Substitutions in a minibinder for an IS3 family transposase

The target is an IS3 family transposase from an uncultured Fusobacterium species, possibly just one domain of it. Its binding site is largely helical and mixes hydrophobic, aromatic and charged side chains.

Target sequence: MRRGSDIRKYLHLKFLAIKEIASSNNYSIKFLCEILKVNRKSYYKWLKRIPSKREKENEIIKEKILEIHNRVEGIYSSRRMTMNINRELDKKYSCKRIYRLKKEEVISSYIRFYNEKKLQKI

Starting binder, 90 residues: MSPREREAYRIVKGYHQAEVSVSKIKDPEEQREAALEAIRNGREAIAYYVRQGVFTPEDIQIARYADQDLIDKFPQYAGEAAAIPGDLNQ

A model of the two together, with the target as the first chain:
């Protein structure tokens, strides 16, 4: 079955990349949309979208995971991480949710380093 | 969802950042080498996430879209890009 949701998700990520590349460098949105073959009106329509409550919550959890990870030098298990996050945020998040988000953040850090090292032109 | 929740965003951003950087190179041979290196690096990152078992089929397809966009931007290098190893045809 052809999946319209994967192309829509790709376009969402492409727009997010445009936003981050523009903010990290001195590129106009016009220039990036031209290079990356993106309709500028579609980009600005996307930009007005408000993140869902779950999306905002996941970002807060990931920031706390990273904070705790750096504080304890990466030695906490997922269960111990879950207990600390729930205590500090006064929440009852499942260990399964925290485990998944922890994996995503650790791998993101590796790829950020790899991509900056390999894809930057110096 | 946010690219930070899924590693597919890291791949997409890396490909697009490379597409922008490579597009600014004026020397044709330097541009060629940079384009092929960007494709190699992107496919290596994809392979890493596949080996780690963190990519869903949707994530793999998203990564394929980003790889194809870079190749489509530089079709003159598509033949050489086809020789670069990667698990993008699964």
């Amino acid at each position: 079955m052809r999946r319209g949701s994967d192309i829509r998700k790709y376009l969402h990520l492409k727009f997010l990349a445009i936003k981050e590349i523009a903010s990290s460098n001195n590129y106009s949105i016009k220039f990036l949309c031209e290079i990356l073959k993106v309709n500028r009106k579609s980009y600005y329509k996307w930009l007005k979208r408000i993140p869902s409550k779950r999306e905002k919550e996941n970002e807060i959890i990931k920031e706390k995971i990273l904070e705790i990870h750096n504080r304890v030098e990466g030695i906490y298990s997922s269960r111990r991480m879950t207990m600390n996050i729930n205590r500090e945020l006064d929440k009852k998040y499942s260990c399964k949710r925290i485990y998944r988000l922890k994996k995503e953040e650790v791998i993101s850090s590796y790829i950020r380093f790899y991509n900056e090292k390999k894809l930057q032109k110096i | 969802m946010s690219p930070r929740e899924r590693e597919a965003y890291r791949i997409v951003k890396g490909y697009h950042q490379a597409e922008v950087s490579v597009s600014k190179i004026k020397d044709p041979e330097e541009q060629r080498e940079a384009a092929l290196e960007a494709i190699r690096n992107g496919r290596e990152a994809i392979a890493y996430y596949v080996r780690q078992g963190v990519f869903t089929p949707e994530d793999i397809q998203i990564a394929r879209y980003a790889d194809q966009d870079l190749i489509d931007k530089f079709p003159q290098y598509a033949g050489e890009a086809a020789a670069i190893p990667g698990d993008l045809n699964q």

Nothing here is measured in a lab: structures are predicted, and each effect is judged from the modelled interface. Every mutant is made from, and compared with, the incumbent, the best design so far. Substitutions are always in the binder, and target residues are marked as such.

1. Problem: Explain what R6W + D69N does to binding. Solution: It greatly impairs predicted binding, leaving no reliable pose. In helix 3, D69 hydrogen-bonds to target Y10 and forms a salt bridge with target K14, which neutral asparagine cannot keep. That may outweigh relieving the repulsion between R6 and target K9, though the bulky tryptophan could also be responsible.

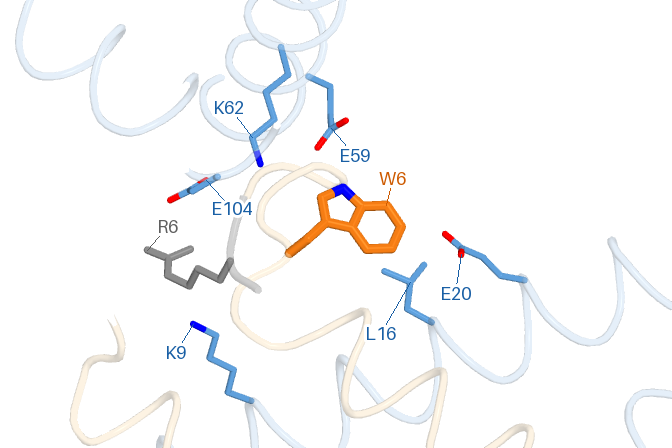
R6W overlaid near target K9, L16 and E20, with the old side chain gray, the new one orange and target residues blue. Throughout, dashed lines are the polar contacts of just the one model drawn; the text follows the consensus of the predictions, so the two can differ.

2. Problem: Does binding survive Y9L + N41D intact? Solution: No, it is predicted to weaken sharply, with no dependable pose. Y9, in helix 1, lies against target L13, L16, A17 and E20, hydrogen-bonding to E20 and the L16 backbone. Leucine has neither its reach nor its hydroxyl. N41 only grazes the target, so Y9L is the likelier cause.

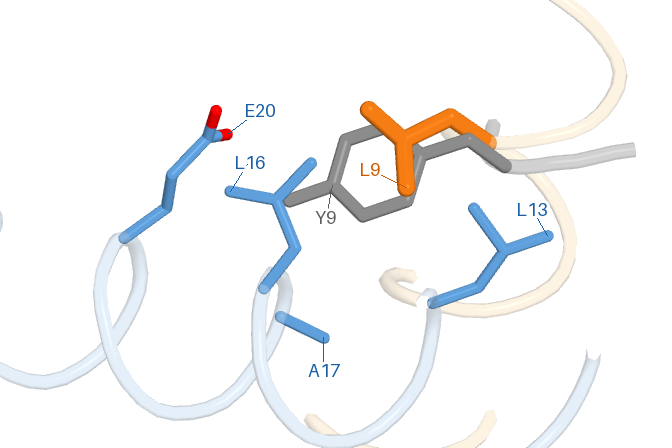
Y9L overlaid beside target L13, L16, A17 and E20.

3. Problem: Does Y9L + A18K weaken or strengthen the association? Solution: It greatly weakens the modelled association, and placement is again uncertain. A18 has no steady target contact. Two setbacks sharing Y9L suggest that the tyrosine matters.

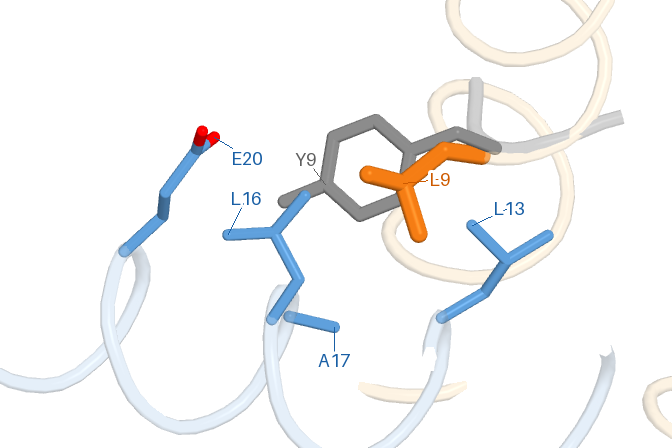
Y9L overlaid among target L13, L16, A17 and E20.

4. Problem: I'm planning to introduce E7A + Y49L. What happens to binding? Solution: Predicted binding falls steeply, and no convincing pose emerges. E7 rests on target I107, and Y49, in helix 2, on target I111. Shortening both may loosen this second patch of contact.

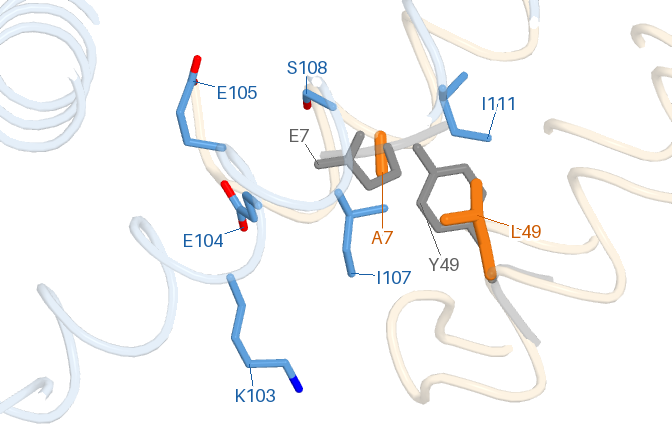
E7A + Y49L overlaid near target I107, S108 and I111.

5. Problem: True or false: E5N + Y49L would boost affinity. Solution: False; predicted affinity drops greatly, without a reliable pose. E5 has no steady contact here, so suspicion falls on the recurring Y49L. Leucine may fit poorly where the flat ring sat, although it is never tested alone.

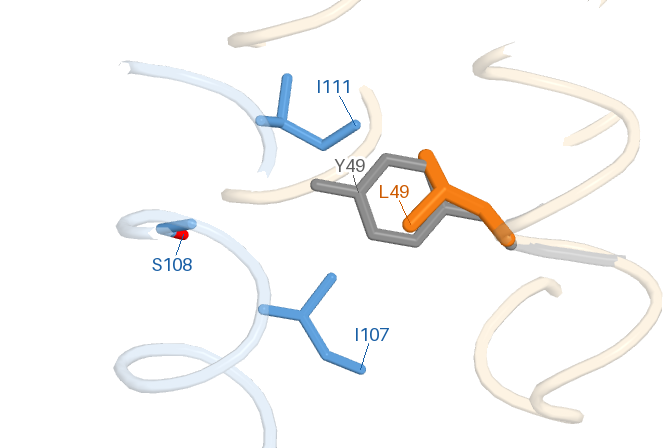
Y49L overlaid near target I107, S108 and I111.

6. Problem: Is Y65D + K73Q harmful or helpful? Solution: Very harmful, by prediction, and the binder's placement is uncertain. Y65 covers target D6, I7 and Y10; aspartate removes that ring and would put a negative charge near target D6. K73's hydrogen bond to the target I35 backbone is also at risk. Either could explain the result.

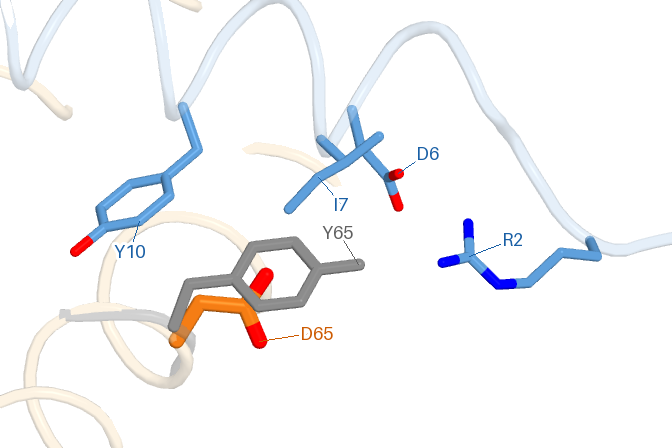
Y65D overlaid beside target D6, I7 and Y10.

7. Problem: Explain what K24L + V50T does to binding. Solution: It enhances predicted binding. K24, in helix 1, packs against target Y27 and hydrogen-bonds to it. Leucine gives up the bond but touches both target Y27 and F31, plausibly a good match for their aromatic rings. Position 50 makes no steady contact either way, though its contribution cannot be separated. This mutant becomes the incumbent.

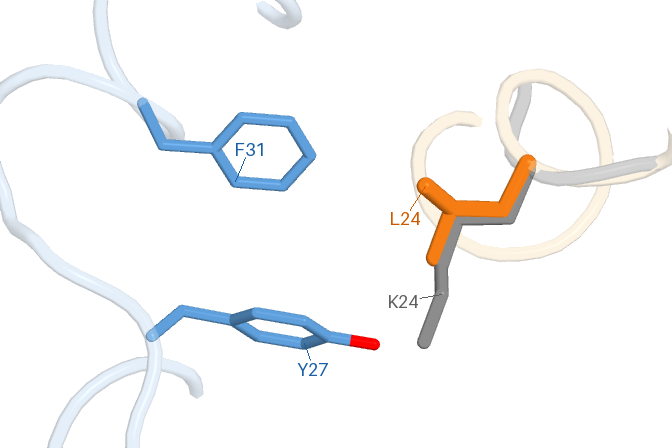
K24L overlaid beside target Y27 and F31.

8. Problem: Does binding survive R6Q + Y9M intact? Solution: No, modelled binding weakens greatly and the pose shifts. Methionine still touches target L13 and L16 but loses target A17, E20 and both of tyrosine's hydrogen bonds. K73 also loses its bond to the target I35 backbone, while Q6 merely brushes target E104. Hydrophobic contact alone seems insufficient at position 9.

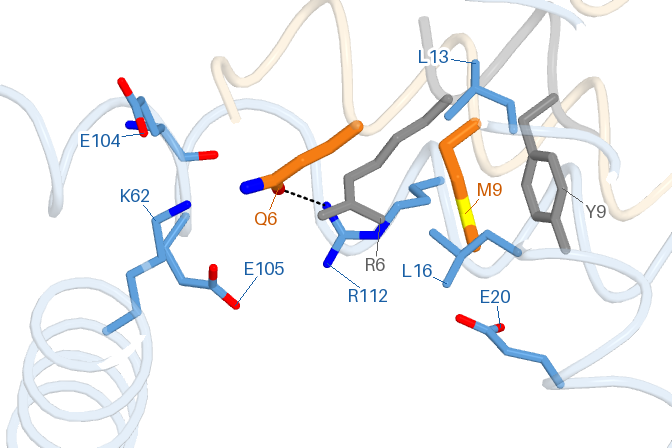
R6Q + Y9M with target L13, L16, E20 and E104.

9. Problem: Does Q17E + K73Y weaken or strengthen the association? Solution: It is predicted to weaken it severely, leaving no trustworthy pose. Q17 touches target I21, an unwelcoming neighbor for a charge. Tyrosine at 73 may not reproduce lysine's bond to the target I35 backbone. Both K73 replacements fare badly, but each has a companion that could be responsible.

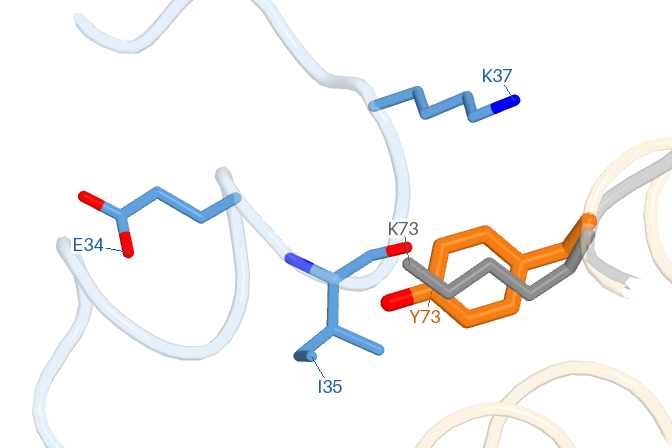
K73Y overlaid near target E34, I35 and K37.

10. Problem: I'm planning to introduce A45V + Y49H. What happens to binding? Solution: Predicted binding stays about level, and the incumbent stays. Y49 now rests on target Y114; histidine loses that contact as the pose shifts, and position 45 has no steady contact before or after. Tyrosine at 49 thus seems dispensable in this design, and lost contact alone may not explain the Y49L mutants.

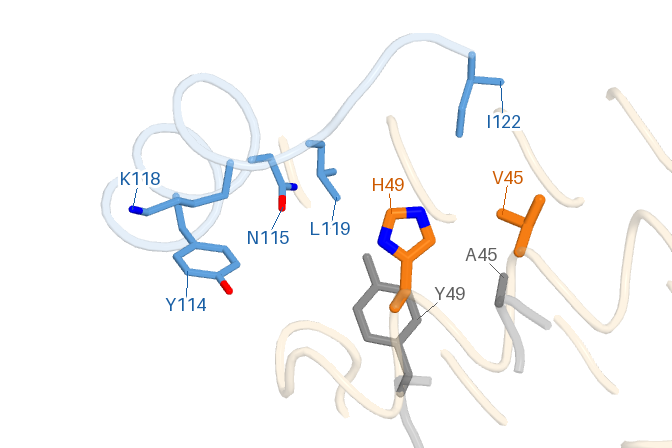
A45V + Y49H near target Y114, N115 and K118.

11. Problem: True or false: P3E + E19K would boost affinity. Solution: False; computed affinity falls sharply, with no reliable pose. P3 has no steady contact, whereas E19 leans on target L36. Reversing its charge near target K14 and K37 may cause repulsion, although P3E could contribute.

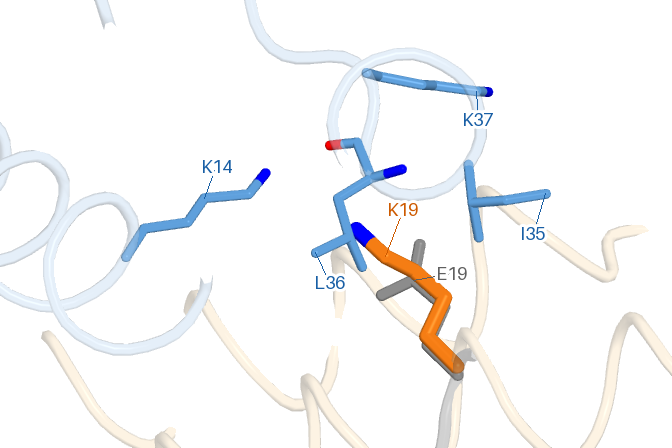
E19K overlaid near target K14, L36 and K37.

12. Problem: Is A8L + Q17A harmful or helpful? Solution: Helpful, according to the prediction. In helix 1, leucine reaches target L13, which A8 did not, while trimming Q17 leaves only a glancing contact with target I21. The pose shifts: H16 gains packing on target Y10, I62 on target D6, and E58 hydrogen-bonds to target S5. Added hydrophobic contact and freed space may both help. This mutant becomes the incumbent.

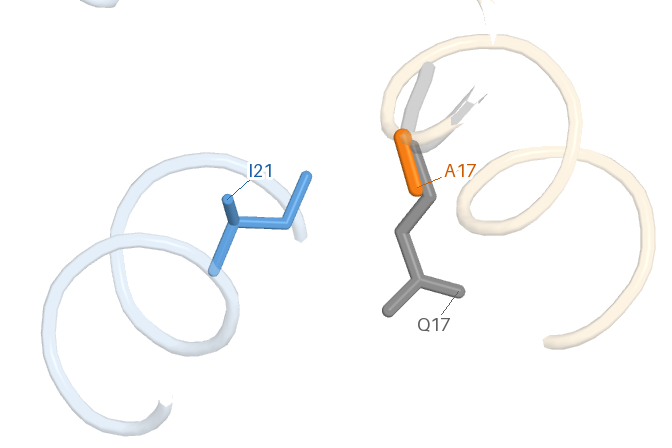
Q17A overlaid beside target I21.

13. Problem: Explain what E19F + Q52N does to binding. Solution: It strongly impairs predicted binding. Phenylalanine adds target I35 to the existing contact with target L36, but the pose shifts, parting L24 from target F31 and K73 from the target I35 backbone. Q52 loses only a faint touch on target K118. The ring may displace better contacts than it brings.

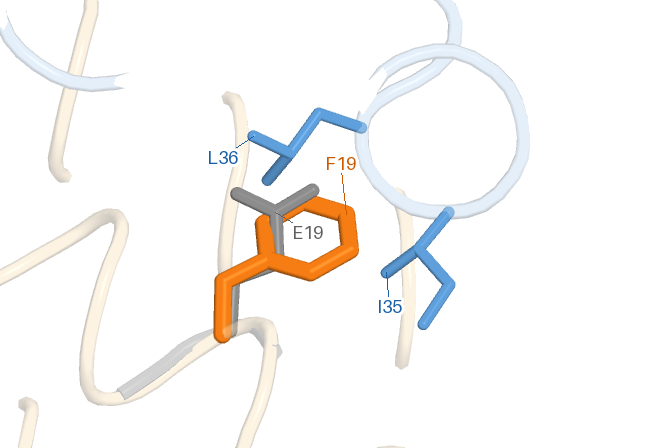
E19F overlaid beside target I35 and L36.

14. Problem: Does binding survive R4E + I62K intact? Solution: No, it is predicted to weaken greatly, and the pose becomes uncertain. I62, in helix 3, nestles against target D6, K9 and Y10, so lysine would put a positive charge into a packed spot beside another lysine. R4E removes a like charge near target K9 but may disturb packing on target I111. Neither substitution is isolated.

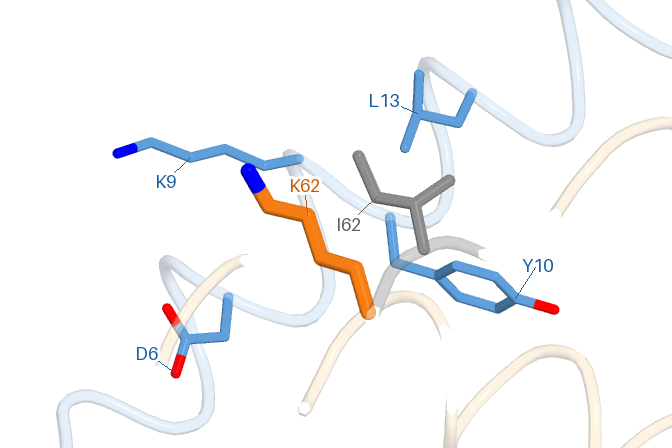
I62K with target D6, K9, Y10 and L13.

15. Problem: Does Y9W + D59W weaken or strengthen the association? Solution: It weakens the predicted association greatly, giving no dependable pose. D59 has no steady contact. Tryptophan at 9 is aromatic but larger, and lacks the hydroxyl for target E20. With the leucine and methionine mutants, this suggests a need for tyrosine's particular shape and hydrogen bonding.

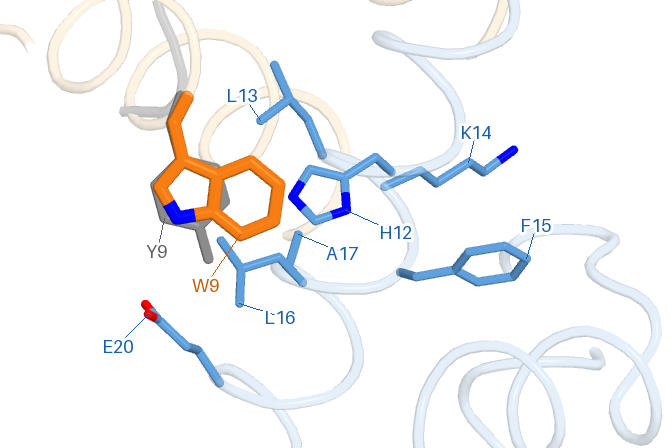
Y9W overlaid near target L13, L16, A17 and E20.

16. Problem: I'm planning to introduce P3I + S23K. What happens to binding? Solution: Predicted binding hardly changes, so the incumbent stays. Lysine keeps S23's contact with target I35 and adds a hydrogen bond to its backbone, while position 3 loses target R112. The shifted pose gains packing on target I21 but loses some on target Y10, Y27 and L36. Gains and losses apparently cancel.

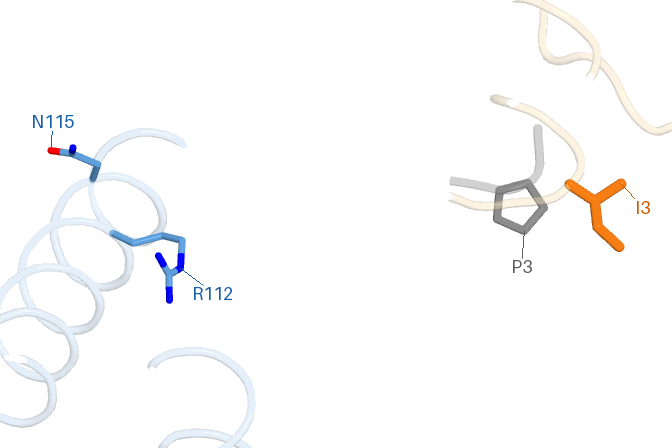
P3I near target R112 and N115.

17. Problem: True or false: R6L + H16V would boost affinity. Solution: True, predicted affinity rises. H16, in helix 1, hydrogen-bonds to target Y10 and touches target K14 and L36. Valine gives up that bond and sits against target A17, I21 and L36, a hydrophobic cluster that probably suits it better. V20 trades target Y27 for I35. Position 6 has no steady contact either way, so H16V is the likelier contributor. This mutant becomes the incumbent.

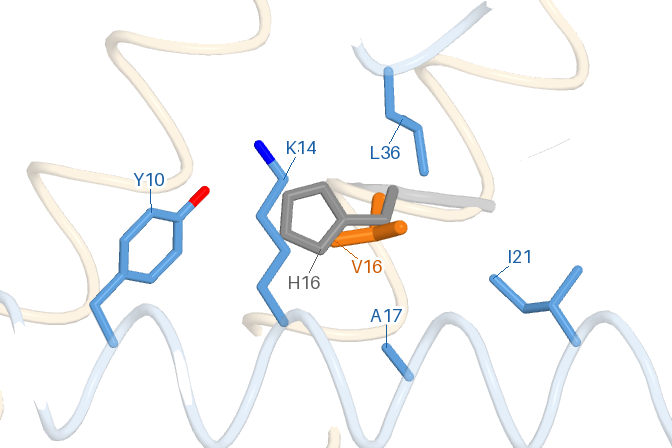
H16V with target Y10, K14, A17, I21 and L36.

18. Problem: Is V20F + A66E harmful or helpful? Solution: Very harmful, in the model. V20 fits against target L32, I35 and L36; phenylalanine reaches target Y27 and F31 but loses L36. Glutamate at 66 still touches target Y10, yet the pose shifts, and V12 and D69 stop packing on that ring. Despite a new salt bridge from D59 to target K9, either larger side chain may pry the interface out of place.

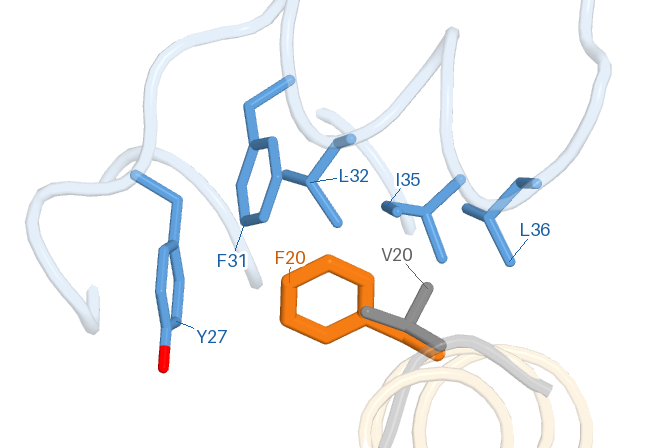
V20F overlaid among target Y27, F31, L32, I35 and L36.

19. Problem: Explain what E19D + L24E does to binding. Solution: It leaves predicted binding essentially unchanged, and the incumbent stays. Aspartate keeps both the negative charge and the contact with target L36. Glutamate at 24 exchanges packing on target F31 for packing and a hydrogen bond with target Y27, so this position apparently accepts polar side chains too.

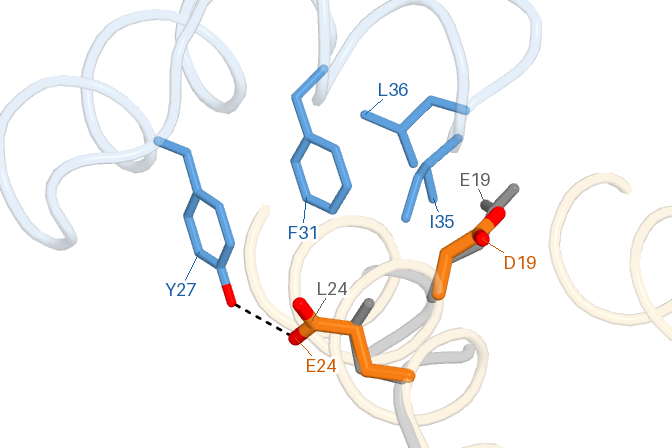
E19D + L24E with target Y27, F31, I35 and L36.

The best design is mutant 17, which carries R6L + A8L + H16V + Q17A + K24L + V50T. Its predicted binding is far better than the starting design's, and its interface is modelled with confidence.

Final sequence: MSPRELELYRIVKGYVAAEVSVSLIKDPEEQREAALEAIRNGREAIAYYTRQGVFTPEDIQIARYADQDLIDKFPQYAGEAAAIPGDLNQ

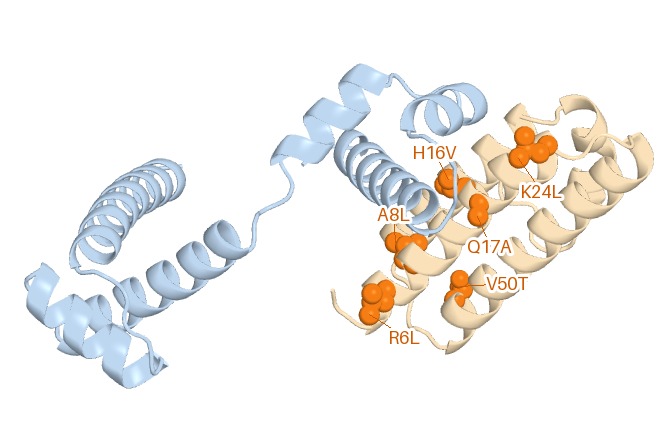
The final complex, with the target pale blue, the binder pale orange and side chains that differ from the start as orange spheres.

The predictions favor an interface carried by binder helices 1 and 3, although paired substitutions leave individual contributions uncertain. In helix 1, the best-supported preference is tyrosine at 9, packing on target L13, L16 and A17 and hydrogen-bonding to target E20, which also forms a salt bridge with K13. Aliphatic L8 and V12 cover target L13, while compact V16 and V20 suit the patch around target I21, L32, I35 and L36. Position 17 does well with alanine, position 19 with an acid, and position 24 with leucine or glutamate.

In helix 3, the predictions favor keeping I62, Y65 and small A66 around target Y10, D69 for that tyrosine and target K14, and K73 for the target I35 backbone. They argue against replacing Y9, introducing charge at 17, 62, 65 or 66, putting lysine at 19 or leucine at 49, and forcing large rings into 19 or 20.